Side-chain recognition between a nanobody and a bacterial glutaredoxin

The target is a bacterial glutaredoxin, a small protein of thiol-disulfide exchange. The site takes in its Cys-Pro-Tyr-Cys motif, the neighbouring loops, an acidic helix and the start of another helix.

Target sequence: MTPKIEVYTTKTCPYCVRAKALLKSRSIAFQEITIDPNDDLQWDALERRSGMQTVPQIFVDGKILGGYTDLADLDARDRLESLKAG

Starting nanobody sequence: AVQLQASGGGFVQPGGSLRLSCAASGFTSSYANMNWFRQAPGKEREFVSEIRRRDGSTYYADSVKGRFTISRDNSKNTVYLQMNSLRAEDTATYYCAKRLLYMEGLEPEYYWGQGTQVTVSS

Predicted structure:
Amino acid sequence: MTPKIEVYTTKTCPYCVRAKALLKSRSIAFQEITIDPNDDLQWDALERRSGMQTVPQIFVDGKILGGYTDLADLDARDRLESLKAG
Amino acid sequence: AVQLQASGGGFVQPGGSLRLSCAASGFTSSYANMNWFRQAPGKEREFVSEIRRRDGSTYYADSVKGRFTISRDNSKNTVYLQMNSLRAEDTATYYCAKRLLYMEGLEPEYYWGQGTQVTVSS
């Protein structure tokens, strides 16, 4: 089963760009959901779901993985292989 | 358009109390993290207090903890700062702000309201 990867971003977000680039470089498919910084309802819903206040937020099968630094740390340890299609 | 109007400032003696109000328009304040900041002449603007969206968790700068209370009235779309036991060092322009930009690795951004002057003097 290929995991469903969601990446929540905003426009003009440097770490969002890096997170997407890292995923692409590892051939990991993902869906990007762009949040309007002024859409308080979307931010509230996202924070309730993840416990995180910042973007990017990366979800694996609906469960929060973390932000860019969490993704990069996993990548540095070769722990992203399970996210590739199988 | 987002607008924030701070009011309720004035002249007060040390040990006195004031309640500041921040009327919000253009958004629902209970879905936003709302802040109070203050700025004394010649100094940088400093954090005073925050009330978090939805659950209403509150945070305070150490210099005001135990003396100031942030709250909100959702029916009026208004945030308050109750300031008790005021001291001369609390003299400043107080600003209401909506916390806006939430990017990993960057400083937060805010929409700023107009300030209200608080002067604590004997």

Residues are numbered sequentially along each chain, not by an antibody scheme. All structures here are predicted, and every change in binding is computed from them rather than measured.

At the start, the binder's Arg52, Arg53, Arg54 and Lys98 form salt bridges along the acidic helix, which carries target Asp40, Asp44 and Glu47. Binder Tyr31 rests on the same helix. In the binder's CDR3 loop, Tyr102 and Glu104 make backbone hydrogen bonds with target Val55, while Met103 lies against target Thr12 and Cys13. This design is the first running best.

The binder is changed by tyrosine in place of Leu100, and what follows is a predicted enhancement of binding. Leucine grazes target Asn38, whereas tyrosine grazes target Pro37, and binder Leu106 gains contact with target Pro14. So light a touch explains little, and the benefit may involve how the whole loop settles. This variant becomes the running best.

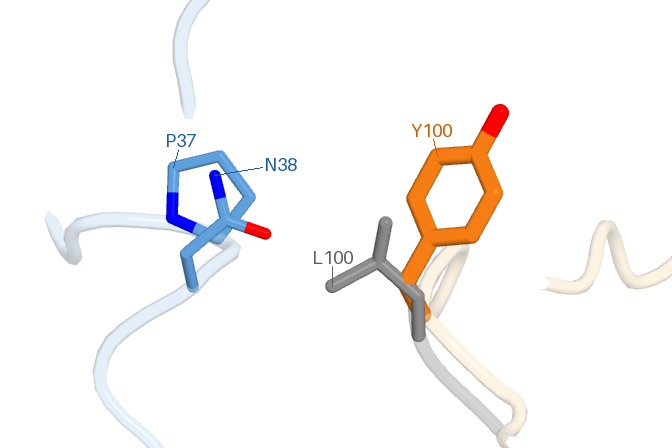
Tyrosine (orange) in place of binder Leu100 (gray), with target Pro37 and Asn38 (blue). Only one of the repeated predictions is pictured each time, with dashes for its possible hydrogen bonds; some don't hold up in repeat predictions, and the text doesn't count them.

With asparagine in place of Tyr31, proline in place of Tyr102 and glycine in place of Met103, the binder likely ranks far below the running best. The old side chains cover target Leu41, Trp43, Cys13 and nearby residues, and the variant has no reliable bound structure. Losing so much packing at once is a plausible cause. The changes are dropped.

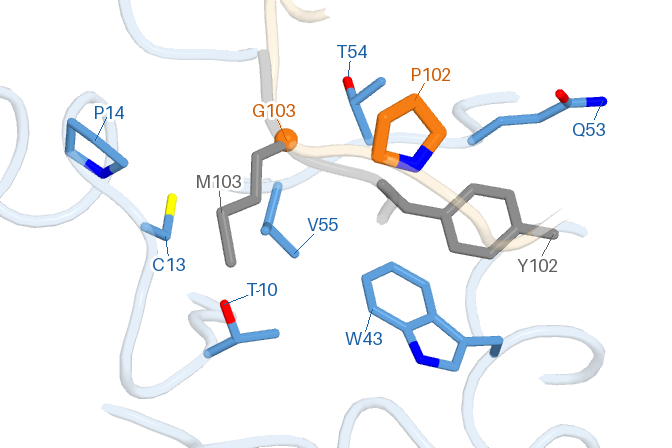
Proline and glycine in place of binder Tyr102 and Met103, with target Cys13, Trp43 and Val55.

What happens to predicted binding with asparagine in place of binder Tyr31, threonine in place of Arg52 and glycine in place of Tyr102 is that it falls sharply. The step removes two aromatic rings and the charge that pairs with target Glu47. The variant cannot be placed with confidence, so these losses cannot be weighed separately, and the running best stands.

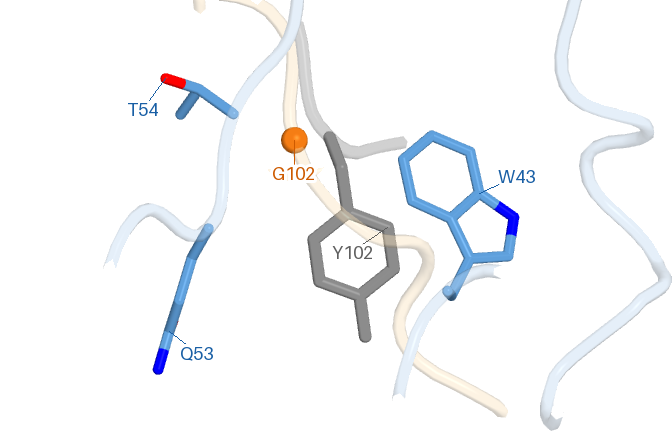
Glycine in place of binder Tyr102, with target Trp43, Gln53 and Thr54.

For phenylalanine in place of binder Asn33, arginine in place of Tyr102 and proline in place of Met103, computed affinity is greatly diminished versus the running best. No dependable complex emerges, and the variant is set aside. Proline may distort the stretch of backbone that pairs with target Val55, although this step does not isolate it.

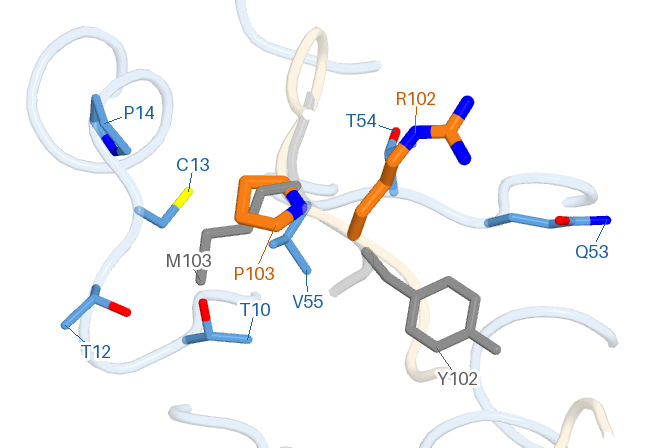
Arginine and proline in place of binder Tyr102 and Met103, with target Cys13, Gln53 and Val55.

As a result of asparagine in place of binder Tyr31 alone, predicted affinity is lost. Both residues lie against target Leu41, so the partner is unchanged. A broad aromatic ring presumably suits a leucine surface better than a small polar amide does, and tyrosine stays.

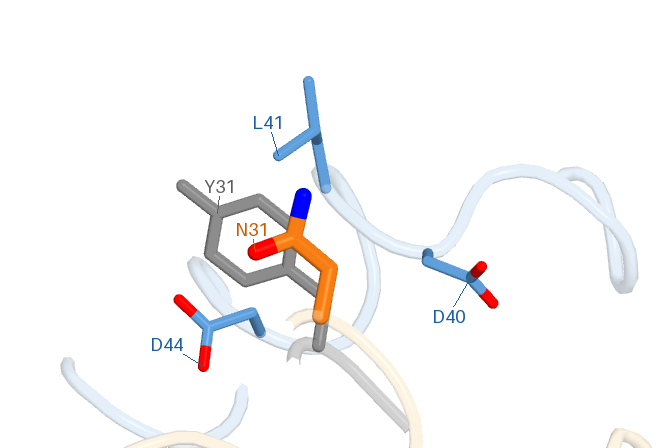
Asparagine in place of binder Tyr31, with target Asp40, Leu41 and Asp44.

From what the model says, tyrosine in place of binder Arg54, valine in place of Tyr102 and glycine in place of Met103 likely diminish binding severely. In the running best, the arginine lies against target Glu47, the tyrosine against target Trp43 and the methionine against target Cys13. The variant's position is too uncertain to show what survives, and it is not kept.

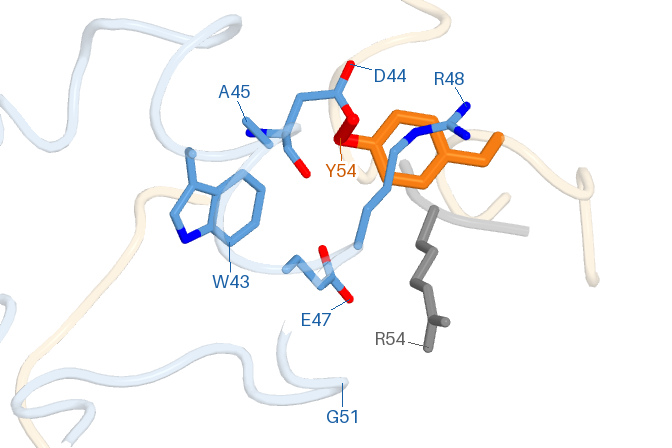
Tyrosine in place of binder Arg54, with target Asp44, Glu47 and Arg48.

The binder is changed by lysine in place of Arg54 and phenylalanine in place of Glu104. What follows is a large predicted impairment, with no trustworthy bound arrangement. The glutamate hydrogen-bonds to the backbone of target Tyr68 and Thr69 and to the Thr69 side chain. Carboxylates suit the exposed amide groups at the start of a helix, which a phenyl ring cannot satisfy. Since lysine preserves charge, phenylalanine is the likelier cause, but neither change is kept.

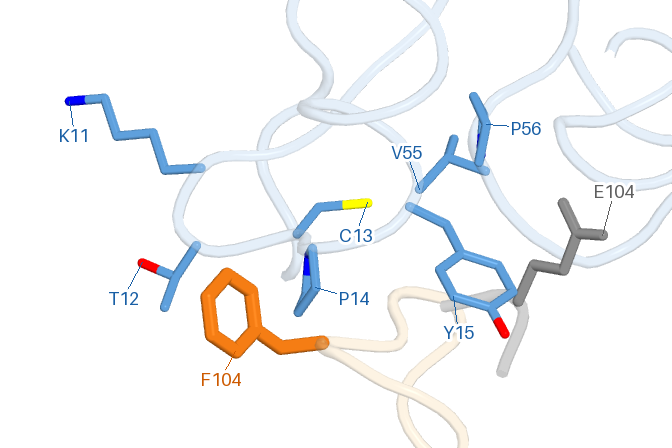
Phenylalanine in place of binder Glu104, laid onto the earlier design's pose, with target Cys13, Tyr15 and Val55.

With valine in place of Tyr102 and glycine in place of Met103, the binder likely ranks far below the running best, which stands. Again no convincing complex forms, so this pair is damaging even with binder Arg54 intact. Shrinking adjacent side chains may leave the backbone pairing with target Val55 poorly supported.

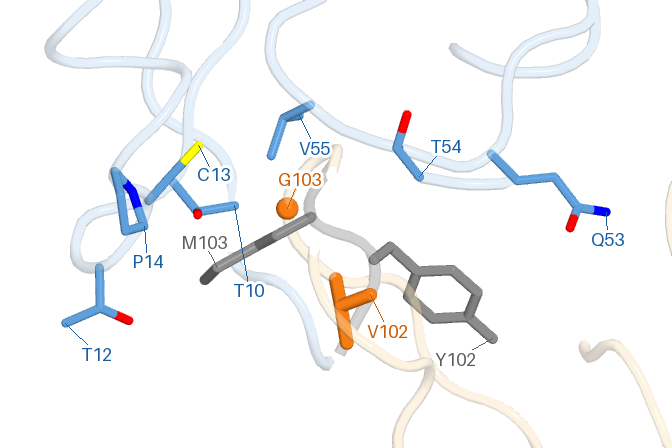
Valine and glycine in place of binder Tyr102 and Met103, with target Cys13, Thr54 and Val55.

With arginine in place of binder Tyr102 alone, modelled binding goes down. Arginine keeps the contacts with target Trp43, Gln53 and Thr54 and the backbone bond to Val55. Elsewhere, however, binder Leu106 leaves target Pro14, and binder Tyr111 loses its hydrogen bond to target Asn38. The cost may therefore arise farther along the loop. The running best is unchanged.

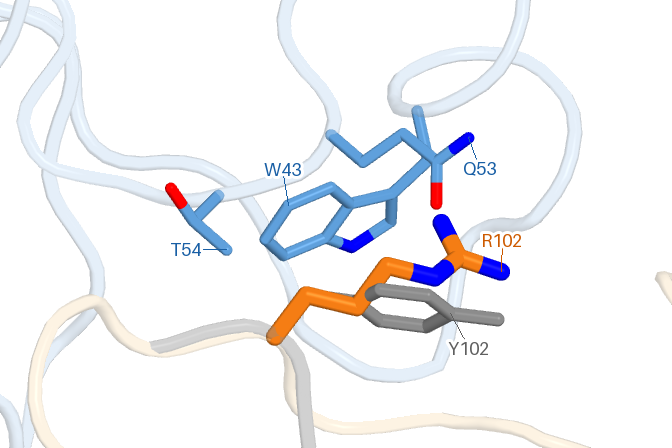
Arginine in place of binder Tyr102, with target Trp43, Gln53 and Thr54.

For valine in place of binder Ser29, tyrosine in place of Asn33 and arginine in place of Tyr102, predicted affinity is improved over the running best. Where asparagine only brushes target Gln53, the longer Tyr33 lies against target Gln53 and Glu47 and hydrogen-bonds to the latter. Binder Arg54 gains a salt bridge to target Asp44, and binder Leu101 meets target Thr10 and Pro37, although positions 102 and 103 give up target Trp43 and Thr12, respectively. Position 29 makes no lasting contact and Arg102 alone is unfavorable, so Tyr33 is the likeliest contributor, though it is not isolated. All three changes are carried forward.

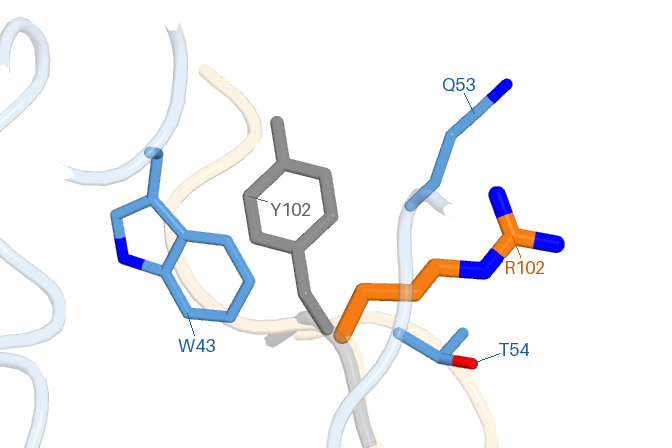
Arginine in place of binder Tyr102, shown beside target Trp43, Gln53 and Thr54.

As a result of threonine in place of binder Leu101, lysine in place of Arg102 and arginine in place of Glu104, much predicted affinity is lost. The variant has no well-defined placement and is discarded. Charge reversal probably disrupts the hydrogen bonds at target Tyr68 and Thr69, and removing the leucine from target Thr10 and Pro37 may add to the cost.

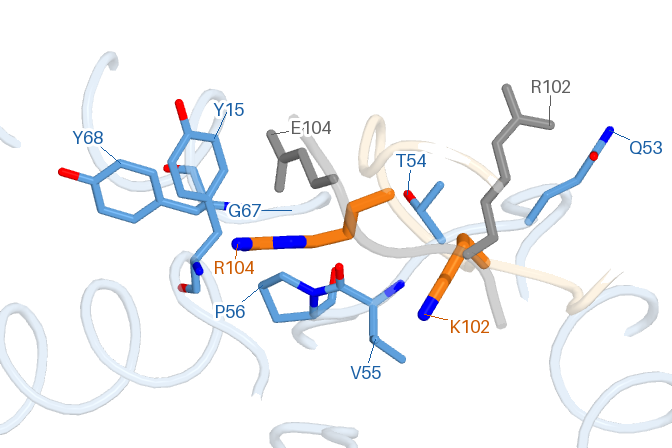
Lysine and arginine in place of binder Arg102 and Glu104, laid onto the earlier design's pose, with target Tyr15, Gln53 and Tyr68.

According to the model, glycine in place of binder Met103 likely diminishes binding. Methionine rests on target Cys13, whereas glycine merely skims target Thr54 and Val55. A flexible, nonpolar thioether seems well suited to covering the cysteine, and glycine may also loosen the loop. Methionine stays.

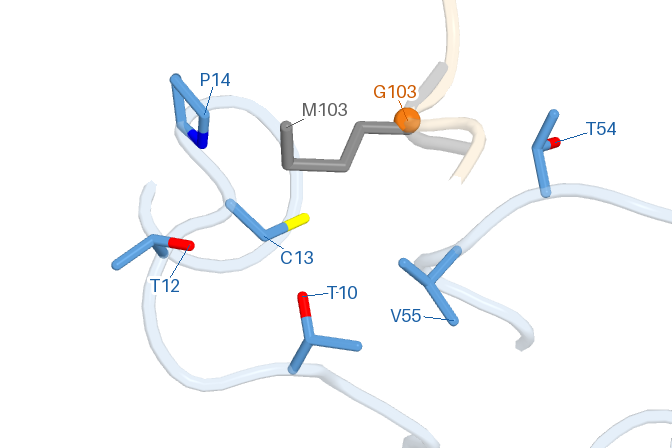
Glycine in place of binder Met103, with target Cys13, Thr54 and Val55.

The binder is changed by valine in place of both Arg99 and Arg102, and what follows is a large predicted enhancement. Position 99 trades a hydrogen bond to target Gln53 for a glancing contact, while Val102 keeps the packing against target Gln53 and Thr54 and the backbone bond to Val55. The contacts do not explain the gain. Beta-branched valines may steady an extended backbone, or avoid the cost of stripping water from two arginines. Both enter the running best.

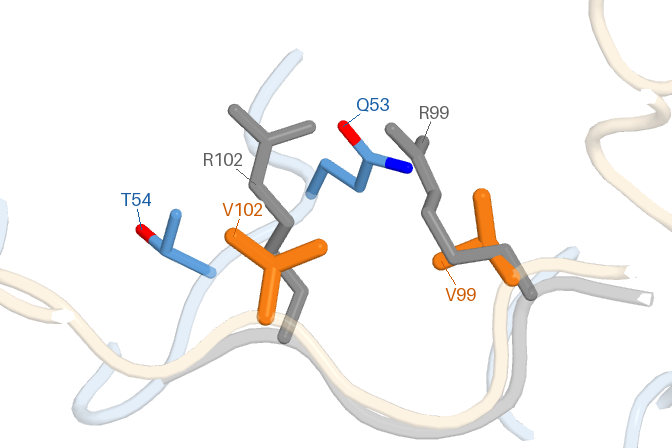
Valines in place of binder Arg99 and Arg102, with target Gln53 and Thr54.

With serine in place of Ala32, isoleucine in place of Leu101 and valine in place of Tyr111, the binder likely ranks below the running best. Serine still grazes target Asp40, and isoleucine still meets target Thr10 and Trp43. Valine, however, cannot make the tyrosine's hydrogen bond to target Asn38, a loss that may outweigh the renewed contact of binder Met103 with target Thr12. None is kept.

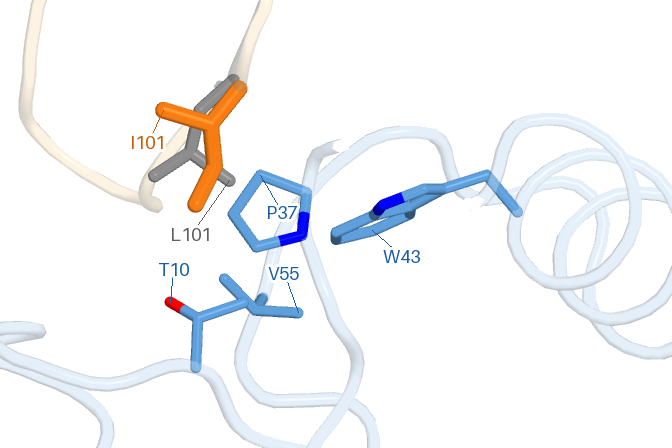
Isoleucine in place of binder Leu101, with target Thr10, Pro37 and Trp43.

What happens to computed binding with asparagine in place of binder Tyr31, leucine in place of Tyr100 and glycine in place of Met103 is that it drops steeply. The outgoing residues cover target Leu41, Asp44, Pro37 and Cys13, and each replacement is the less favored residue in an earlier single comparison. Their costs plausibly accumulate. The variant yields no credible complex and is dropped.

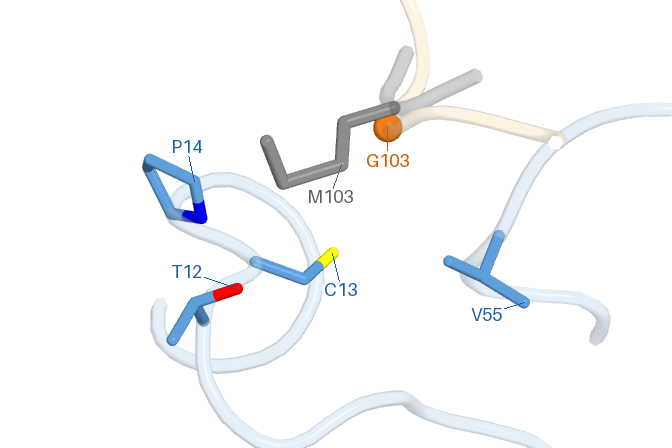
Glycine in place of binder Met103, with target Thr12, Cys13 and Pro14.

For threonine in place of binder Tyr100, predicted affinity is greatly diminished. In the running best the tyrosine now sits against target Pro37, which threonine scarcely reaches. Binder Tyr111 also loses its bond to target Asn38, although binder Arg53 gains one to the backbone of target Asp40. Aromatic faces pair well with proline rings, which may explain why tyrosine outranks both leucine and threonine. It is retained.

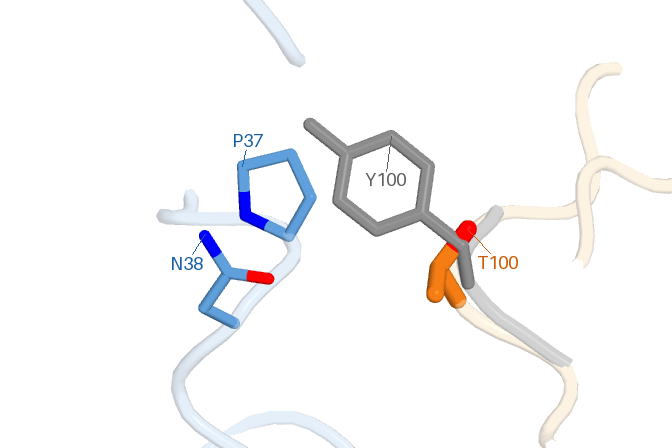
Threonine in place of binder Tyr100, with target Pro37 and Asn38.

As a result of alanine in place of binder Tyr33 and proline in place of Val102, a great deal of modelled affinity is lost. Alanine gives up the hydrogen bond and packing at target Glu47 and hardly reaches target Gln53. Proline keeps the backbone bond to target Val55 and adds contact with Trp43, and binder Tyr31 and Arg52 gain contacts too. The missing ring is the more visible explanation, though proline may also strain the loop. The running best stands.

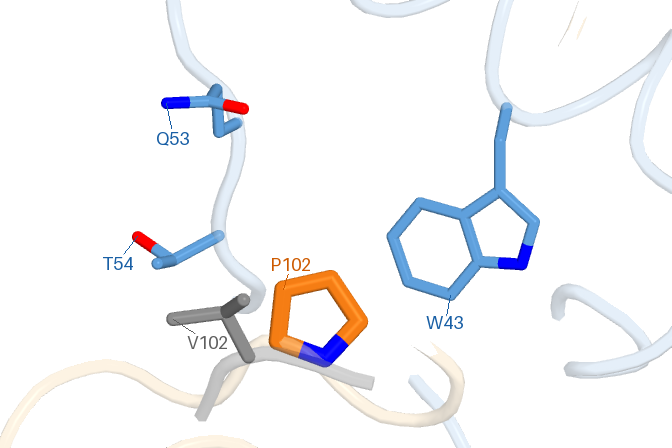
Proline in place of binder Val102, with target Trp43, Gln53 and Thr54.

From what the model says, glycine in place of binder Tyr31, proline in place of Arg54 and alanine in place of Val99 likely diminish binding greatly. The step removes the ring on target Leu41 and a salt bridge to target Asp44, and no bound structure can be trusted. A weaker hold on the acidic helix is a reasonable inference. The changes are not adopted.

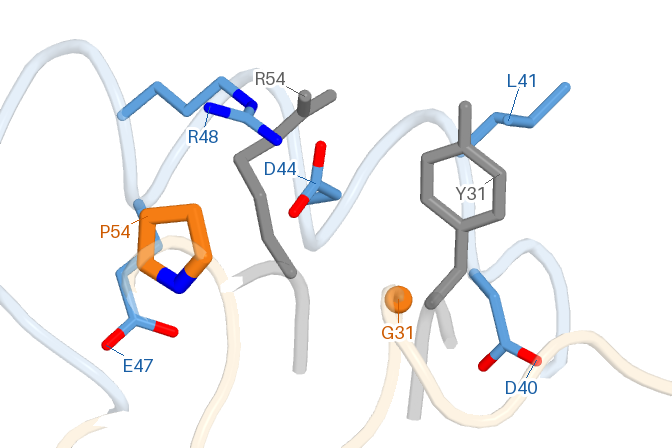
Glycine and proline in place of binder Tyr31 and Arg54, with target Leu41, Asp44 and Arg48.

The best design overall differs from the start by Val29, Tyr33, Val99, Tyr100 and Val102. It ranks far above the start in predicted binding, and its interface is modelled with confidence.

Final sequence: AVQLQASGGGFVQPGGSLRLSCAASGFTVSYAYMNWFRQAPGKEREFVSEIRRRDGSTYYADSVKGRFTISRDNSKNTVYLQMNSLRAEDTATYYCAKVYLVMEGLEPEYYWGQGTQVTVSS

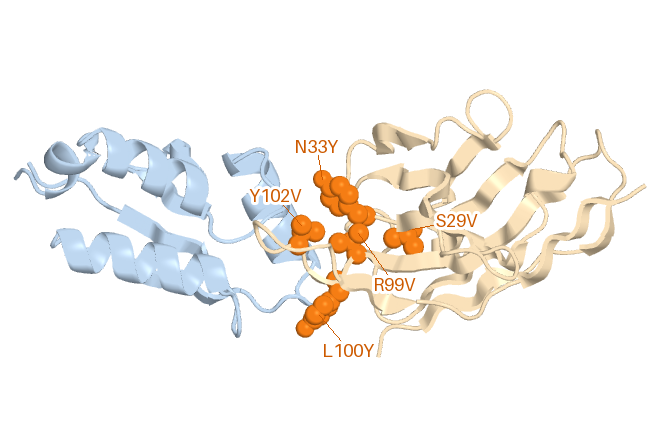
The final complex, with the target pale blue, the binder pale orange and the side chains that differ from the start as orange spheres.

The predictions favor a binder whose CDR3 pairs its backbone with target Val55 through positions 102 and 104. Around that pairing they favor glutamate at 104 for the helix start at target Tyr68 and Thr69, methionine at 103 over target Cys13, and tyrosine at 100 against target Pro37. Compact valines at 99 and 102 are preferred, as a pair, to arginines. Binder Leu101 and Leu106 add nonpolar packing, and binder Tyr111 offers a hydrogen bond to target Asn38.

Along the acidic helix, the favored design sets binder Tyr31 on target Leu41 and binder Tyr33 on target Glu47, while the positive Arg53, Arg54 and Lys98 of the binder meet target Glu47, Asp44 and Asp40. The predictions disfavor smaller residues in place of the binder's tyrosines at 31 and 100, glycine at 103, and combinations that remove Tyr33, replace the carboxylate at 104 or strip several packing side chains at once.